Editing a minibinder against phosphoheptose isomerase

Our target was bacterial phosphoheptose isomerase, with this sequence: MMDIRQFASGYISELVSLLGAFPKDRFEDIVKTLLDAHEKQNNILIMGNGGSASTASHFACDINKGCSMDLDKKFKVYCLNDNVATMLALANDVSYESVFAEQMKSFYSPGDVVIGISGSGNSQNVLNAIAYANENQGITIGLSGFSGGKLASLARISLVAEIDDMQKVEDVHMIVVHMLMQALYAALHDGGRPC

The binder started out as: MKTKLELAREHTRIGRILYERVMAGEATDEQYEAYARAGREAEAAGLSYEAARRIVKILEANPDVDVDELLALDNDEIPDA

Folding the sequences together gives this model.
Amino acid sequence: MMDIRQFASGYISELVSLLGAFPKDRFEDIVKTLLDAHEKQNNILIMGNGGSASTASHFACDINKGCSMDLDKKFKVYCLNDNVATMLALANDVSYESVFAEQMKSFYSPGDVVIGISGSGNSQNVLNAIAYANENQGITIGLSGFSGGKLASLARISLVAEIDDMQKVEDVHMIVVHMLMQALYAALHDGGRPC
Amino acid sequence: MKTKLELAREHTRIGRILYERVMAGEATDEQYEAYARAGREAEAAGLSYEAARRIVKILEANPDVDVDELLALDNDEIPDA
Repeated sequence: MMDIRQFASGYISELVSLLGAFPKDRFEDIVKTLLDAHEKQNNILIMGNGGSASTASHFACDINKGCSMDLDKKFKVYCLNDNVATMLALANDVSYESVFAEQMKSFYSPGDVVIGISGSGNSQNVLNAIAYANENQGITIGLSGFSGGKLASLARISLVAEIDDMQKVEDVHMIVVHMLMQALYAALHDGGRPC
Repeated sequence: MKTKLELAREHTRIGRILYERVMAGEATDEQYEAYARAGREAEAAGLSYEAARRIVKILEANPDVDVDELLALDNDEIPDA
């Protein structure tokens, strides 16, 4: 029989160890990129699959509402996995690999930031979106895990949660988006936290 | 030793090939790695990958532009093509 309390302690211990090697320089690069996008009023497009789709949607809420509250200039974050009807139409009529890149063709402008979240780093629909942005004067950010996959090679800024454990990869990605909310808030509100 | 312009052109050439292969679902690991290497070389010379692409696109659209003035700009000052 598994000892549930020991399991919880082991999970937490492994996550703490993983976070001890957290790539602060990559995080700094992401913060600077997003602050520049805010200053220039570029769009920030974000997407992922499964748990990463939930993280992308959560990020859009945190930044558009949380960080932008009481600012004259708002962030412009668009989560491309949020419109289920569009996702289903593109998957059915074109391909699942195209669901993000095709949406970008409607909203994308040169200079926009594109954040792809793929635990494996090998989700083709995310890779297609990042490749599209790279070809069209975008600034690309990849959040991946394991050894980074193809996304780590393709994105301009790559943050890799280096562990062979998908759940802990996803934990780190959620921590990153929460850290981004707090850092961006502090930068634009002369310090402080969003409550 | 490659110039900034040569690095910008090489990264752009490799990226365009990779883009077509990615969109076709046919990109190889070697093609992803070549793209990453070209990007690292450009960054080591002080040229971000997005700046490299903008430089090449500007030169393609406006061949009379002063390349030395363009290359002297900070990465974030390089205009859209």

The structures and binding outcomes were all computed predictions, with no experiments behind them.

With leucine 18 to lysine, glutamate 43 to leucine and aspartate 80 to glycine in the binder, the predicted complex seemed far more loosely bound. No reliable pose emerged. Leu18 had rested against the target's Leu154, and Glu43 had formed a salt bridge with the target's Arg156. Putting a charge beside a leucine may have been costly, but the edits came together. The starting design remained the running best.

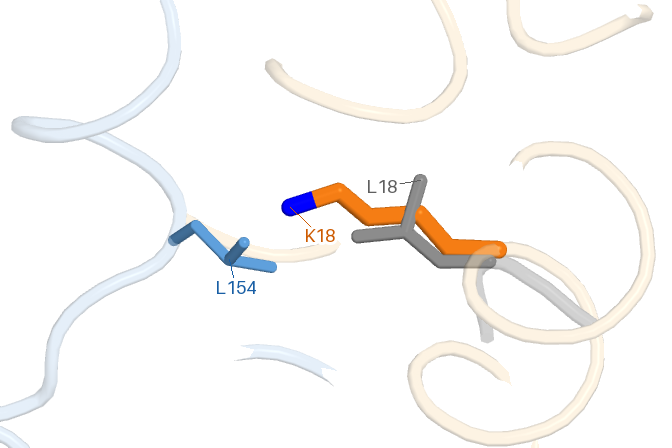
Leucine 18 to lysine is overlaid on the earlier pose near target Leu154, with the old side chain gray, the new one orange and the target blue. These views use one predicted model apiece and draw its polar contacts as dashes; the text follows the consensus of the predictions, so the two can differ.

In the lysine 57 to histidine design, the binder's predicted hold was about unchanged. The lysine had leaned on the target's Gln137, and the histidine hydrogen-bonded to it instead. That was apparently an even trade, and the edit was not kept.

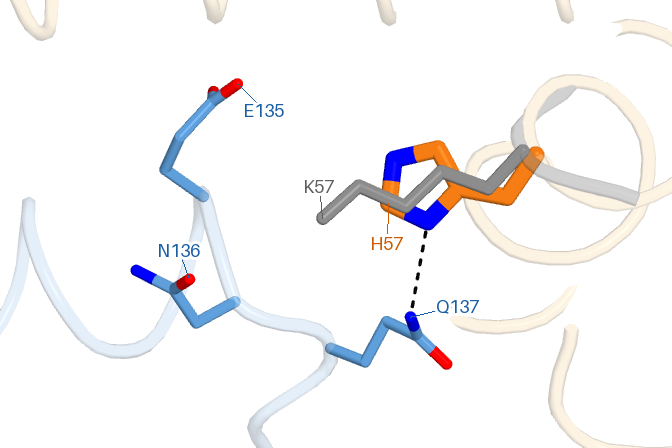
Lysine 57 to histidine is shown with target Glu135, Asn136 and Gln137.

Versus the running best, tyrosine 19 to asparagine was predicted to bind worse. The ring, on the binder's first helix, had covered the target's Ala131, Tyr132 and Glu135. Asparagine gained hydrogen bonds to target Asn134 and Glu135 but no longer reached Tyr132, while the binder's Tyr35 lost its contacts with target Asn134 and Leu154. The new bonds apparently did not repay those losses.

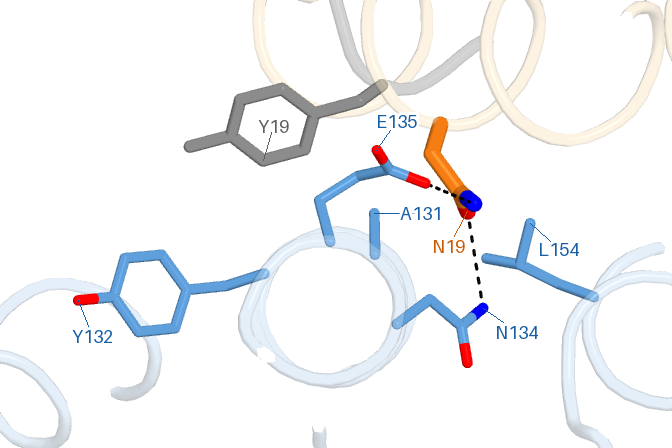
Tyrosine 19 to asparagine is shown with target Ala131, Tyr132, Asn134 and Glu135.

With glutamate 43 to proline and aspartate 76 to phenylalanine, the modelled complex seemed much more loosely bound. The binder could not be placed with confidence. Asp76 had only grazed the target, so one suspect was the proline, which could not pair with target Arg156 and may have distorted the second helix.

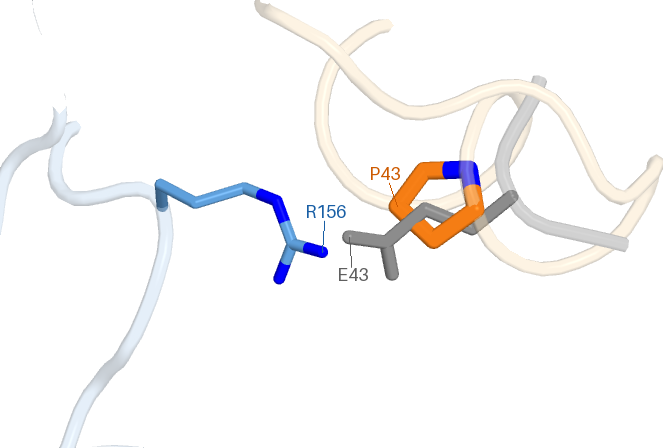
Glutamate 43 to proline is overlaid on the earlier pose near target Arg156.

In the design with aspartate 29 to threonine, serine 48 to aspartate and glutamate 50 to phenylalanine, the predicted hold was weaker. The first two positions stayed at the fringe. Position 50 exchanged its salt bridge to target Arg156 for packing against target Gln137, Gly138 and Ile139, and the binder's Tyr35 again lost its hydrogen bond. Those polar links may have been worth more than the added packing.

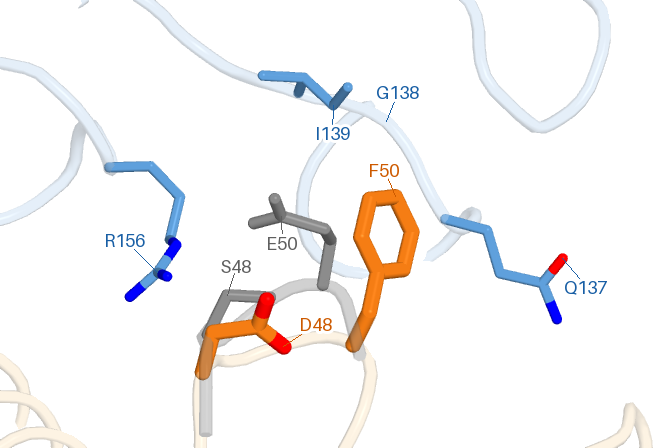
Glutamate 50 to phenylalanine and serine 48 to aspartate appear with target Gln137, Gly138, Ile139 and Arg156.

Against the running best, tyrosine 32 to glutamine with arginine 54 to glutamine was predicted to bind far worse. Tyr32 had lain against the target's Lys150 and Leu154, and Arg54 against its Gln137. Losing the aromatic cover was a plausible cause, though there was no trustworthy pose to inspect and neither edit was tried alone.

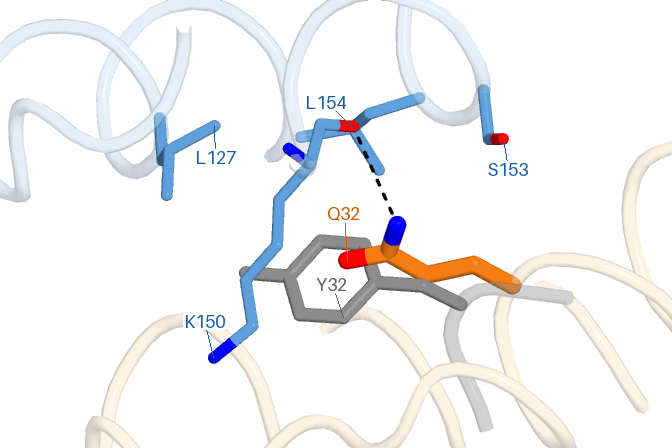
Tyrosine 32 to glutamine is shown with target Leu127, Lys150, Ser153 and Leu154.

With leucine 18 to tyrosine alone, the predicted complex seemed far more loosely bound. This single edit left the binder without a convincing placement. The leucine had fitted against target Leu154, and the likely reading was that a bigger ring with a polar tip did not suit that space.

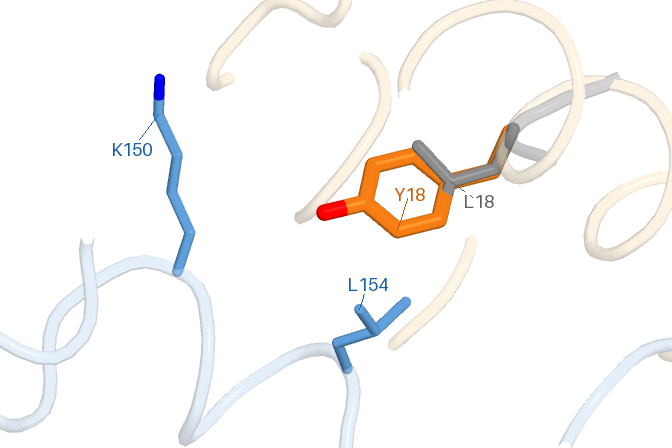
Leucine 18 to tyrosine is overlaid on the earlier pose near target Lys150 and Leu154.

In the aspartate 80 to asparagine design, the predicted hold was stronger. The aspartate, in the binder's tail, had only brushed target Gln137. Asparagine settled against target Pro110 and hydrogen-bonded to its backbone, probably because an amide can donate a hydrogen where a carboxylate cannot. The backbone of binder Ala81 also bonded to Gln137, although binder Glu43 lost its salt bridge. This became the running best.

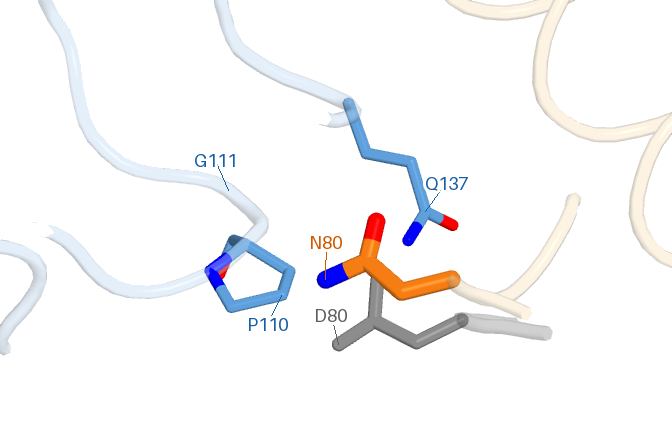
Aspartate 80 to asparagine is shown with target Pro110, Gly111 and Gln137.

Versus that new running best, tyrosine 35 to arginine, alanine 36 to methionine and tyrosine 49 to phenylalanine together were predicted to bind far worse. The old residues had met the target's Asn134, Ser153, Leu154 and Arg156. Added charge or crowding could have spoiled that fit, but no dependable pose remained to tell us.

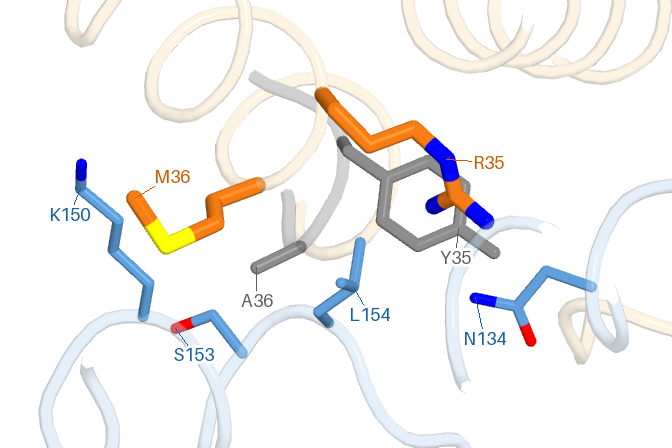
Tyrosine 35 to arginine and alanine 36 to methionine appear with target Asn134, Lys150, Ser153 and Leu154.

With tyrosine 35 to aspartate and asparagine 80 to alanine, the modelled complex seemed more loosely bound. Asp35 formed a salt bridge with target Arg156 but gave up the tyrosine's contacts with target Asn134 and Leu154. Ala80 lost the hydrogen bond to target Pro110, and binder Ala36 came off target Ser153. Either edit could have been responsible.

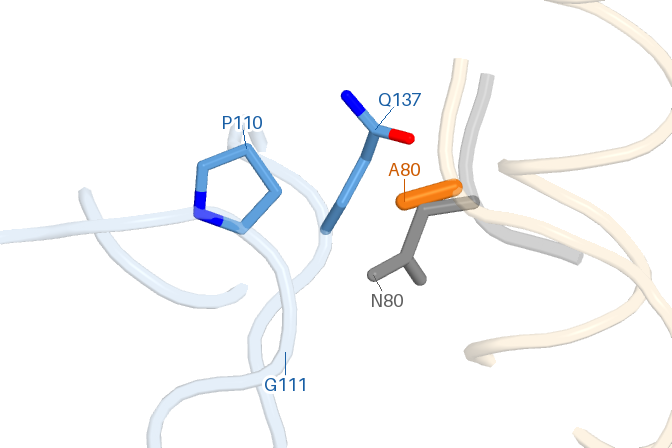
Asparagine 80 to alanine is shown with target Pro110, Gly111 and Gln137.

In the design with valine 22 to methionine and lysine 57 to histidine, the computed hold was weaker. Methionine still touched target Leu127 and Ala131, but lost valine's contact with target Asn128 and its backbone hydrogen bond to target Gln124. Histidine lacked the bond that lysine by then made to the backbone of target Glu135. A new salt bridge from binder Asp29 to target Lys150 did not compensate. Since histidine had been neutral earlier, the longer methionine was the likelier cause.

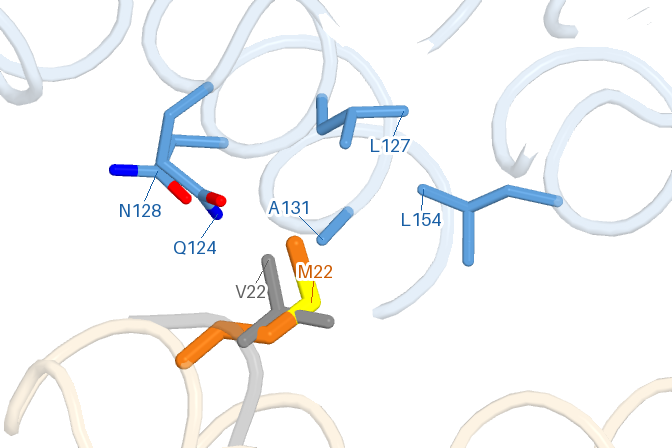
Valine 22 to methionine is shown with target Gln124, Leu127, Asn128 and Ala131.

Compared with the running best, tyrosine 49 to tryptophan with aspartate 74 to valine was predicted to bind better. On the third helix, the tyrosine had rested on target Arg156, whereas the broader tryptophan also spanned Leu154 and Ala155. Binder Tyr35 gained packing against target Asn134, though binder Lys57 and Asn80 lost some contact. Position 74 had no lasting contact either way, so tryptophan seemed the likelier contributor, without being tested alone. Both edits were carried forward.

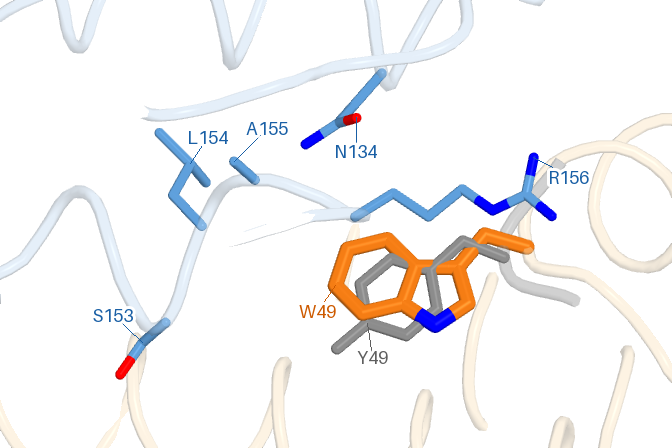
Tyrosine 49 to tryptophan is shown with target Asn134, Leu154, Ala155 and Arg156.

With glycine 15 to proline, arginine 16 to valine and glutamate 43 to aspartate, the predicted complex seemed far more loosely bound. The old residues had only skimmed target Glu135 or Arg156, so their contacts did not explain why the pose became uncertain. Proline may have disrupted the first helix.

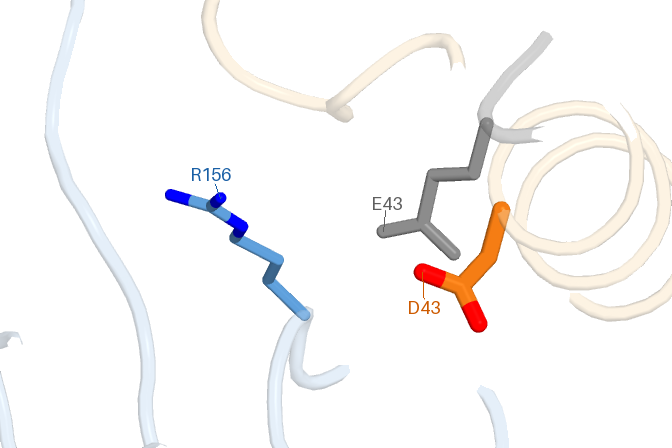
Glutamate 43 to aspartate is overlaid on the earlier pose near target Arg156.

In the design with arginine 16 to valine, tyrosine 35 to phenylalanine and arginine 53 to methionine, the predicted hold was much weaker, with no reliable pose. The edits removed the hydroxyl that Tyr35 offered to target Asn134 and the charge that paired Arg53 with target Glu135. Either loss might have mattered, as might Val16, which the previous design shared.

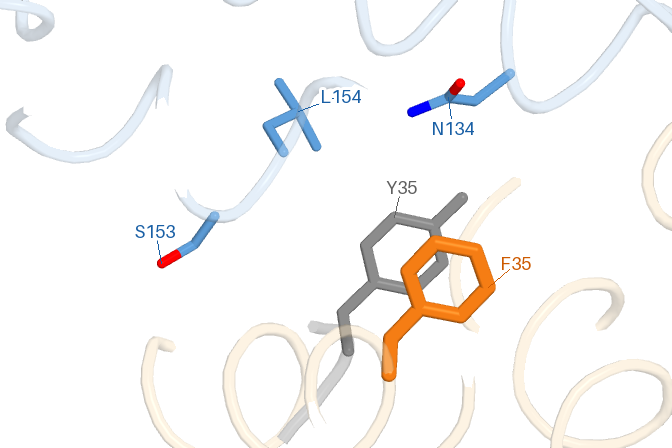
Tyrosine 35 to phenylalanine is overlaid on the earlier pose near target Asn134, Ser153 and Leu154.

Versus the running best, glutamate 33 to glutamine, lysine 57 to asparagine and leucine 73 to lysine together were predicted to bind better. The contacts did not explain why. Position 33 still only grazed target Ser153, position 57 stayed marginal near target Gln137, and position 73 made no consistent contact. All three edits entered the running best.

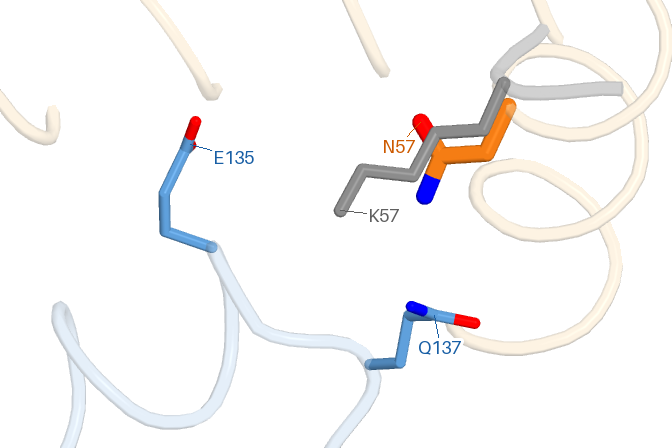
Lysine 57 to asparagine is shown with target Glu135 and Gln137.

With glutamine 33 to serine, the modelled complex seemed about as tightly bound. The shorter side chain lost a faint touch on target Ser153, which suggested that this contact mattered little. The glutamine stayed.

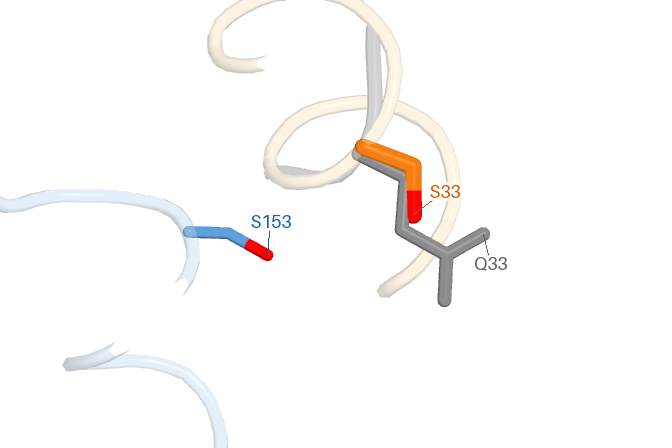
Glutamine 33 to serine is shown with target Ser153.

The best design overall therefore carried Gln33, Trp49, Asn57, Lys73, Val74 and Asn80. It had a confidently modelled interface and was predicted to bind far better than the start.

Its sequence was: MKTKLELAREHTRIGRILYERVMAGEATDEQYQAYARAGREAEAAGLSWEAARRIVNILEANPDVDVDELLAKVNDEIPNA

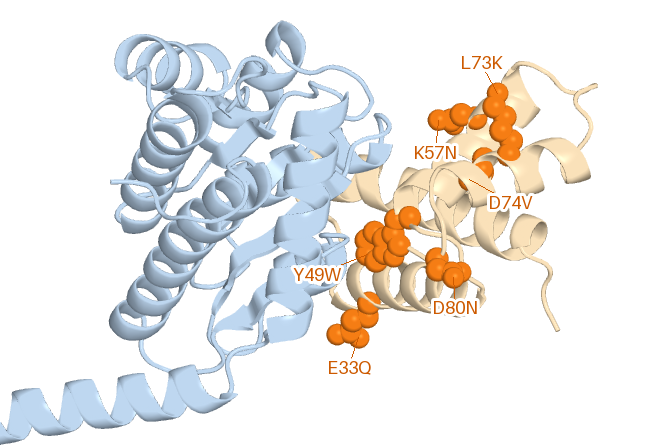
The final complex shows the target in pale blue, the binder in pale orange and the changed side chains as orange spheres.

So what did this target want from a binder? The predictions favored close-fitting nonpolar and aromatic cover around target Leu154, supplied by the binder's Leu18, Tyr32, Tyr35 and Trp49, with a small Ala36 beside target Ser153. Along the target helix bearing Leu127, Ala131 and Tyr132, they favored the binder's compact Val22 and aromatic Tyr19, with Met23 alongside. The better designs also kept specific polar partners: binder Tyr35 for target Asn134, a positive Arg53 for target Glu135, a negative Glu50 for target Arg156, and an amide at position 80, which reached the backbone of target Pro110 when introduced, although that contact did not persist in the final design.

The clearest things to avoid, judged from single edits, were a bulky ring at binder position 18 and a small polar residue at 19. Less certainly, because those edits came in groups, the predictions disfavored prolines in the helices, a longer side chain at 22, new charges beside target Leu154, and replacing the binder's Tyr32, Tyr35, Glu50 or Arg53.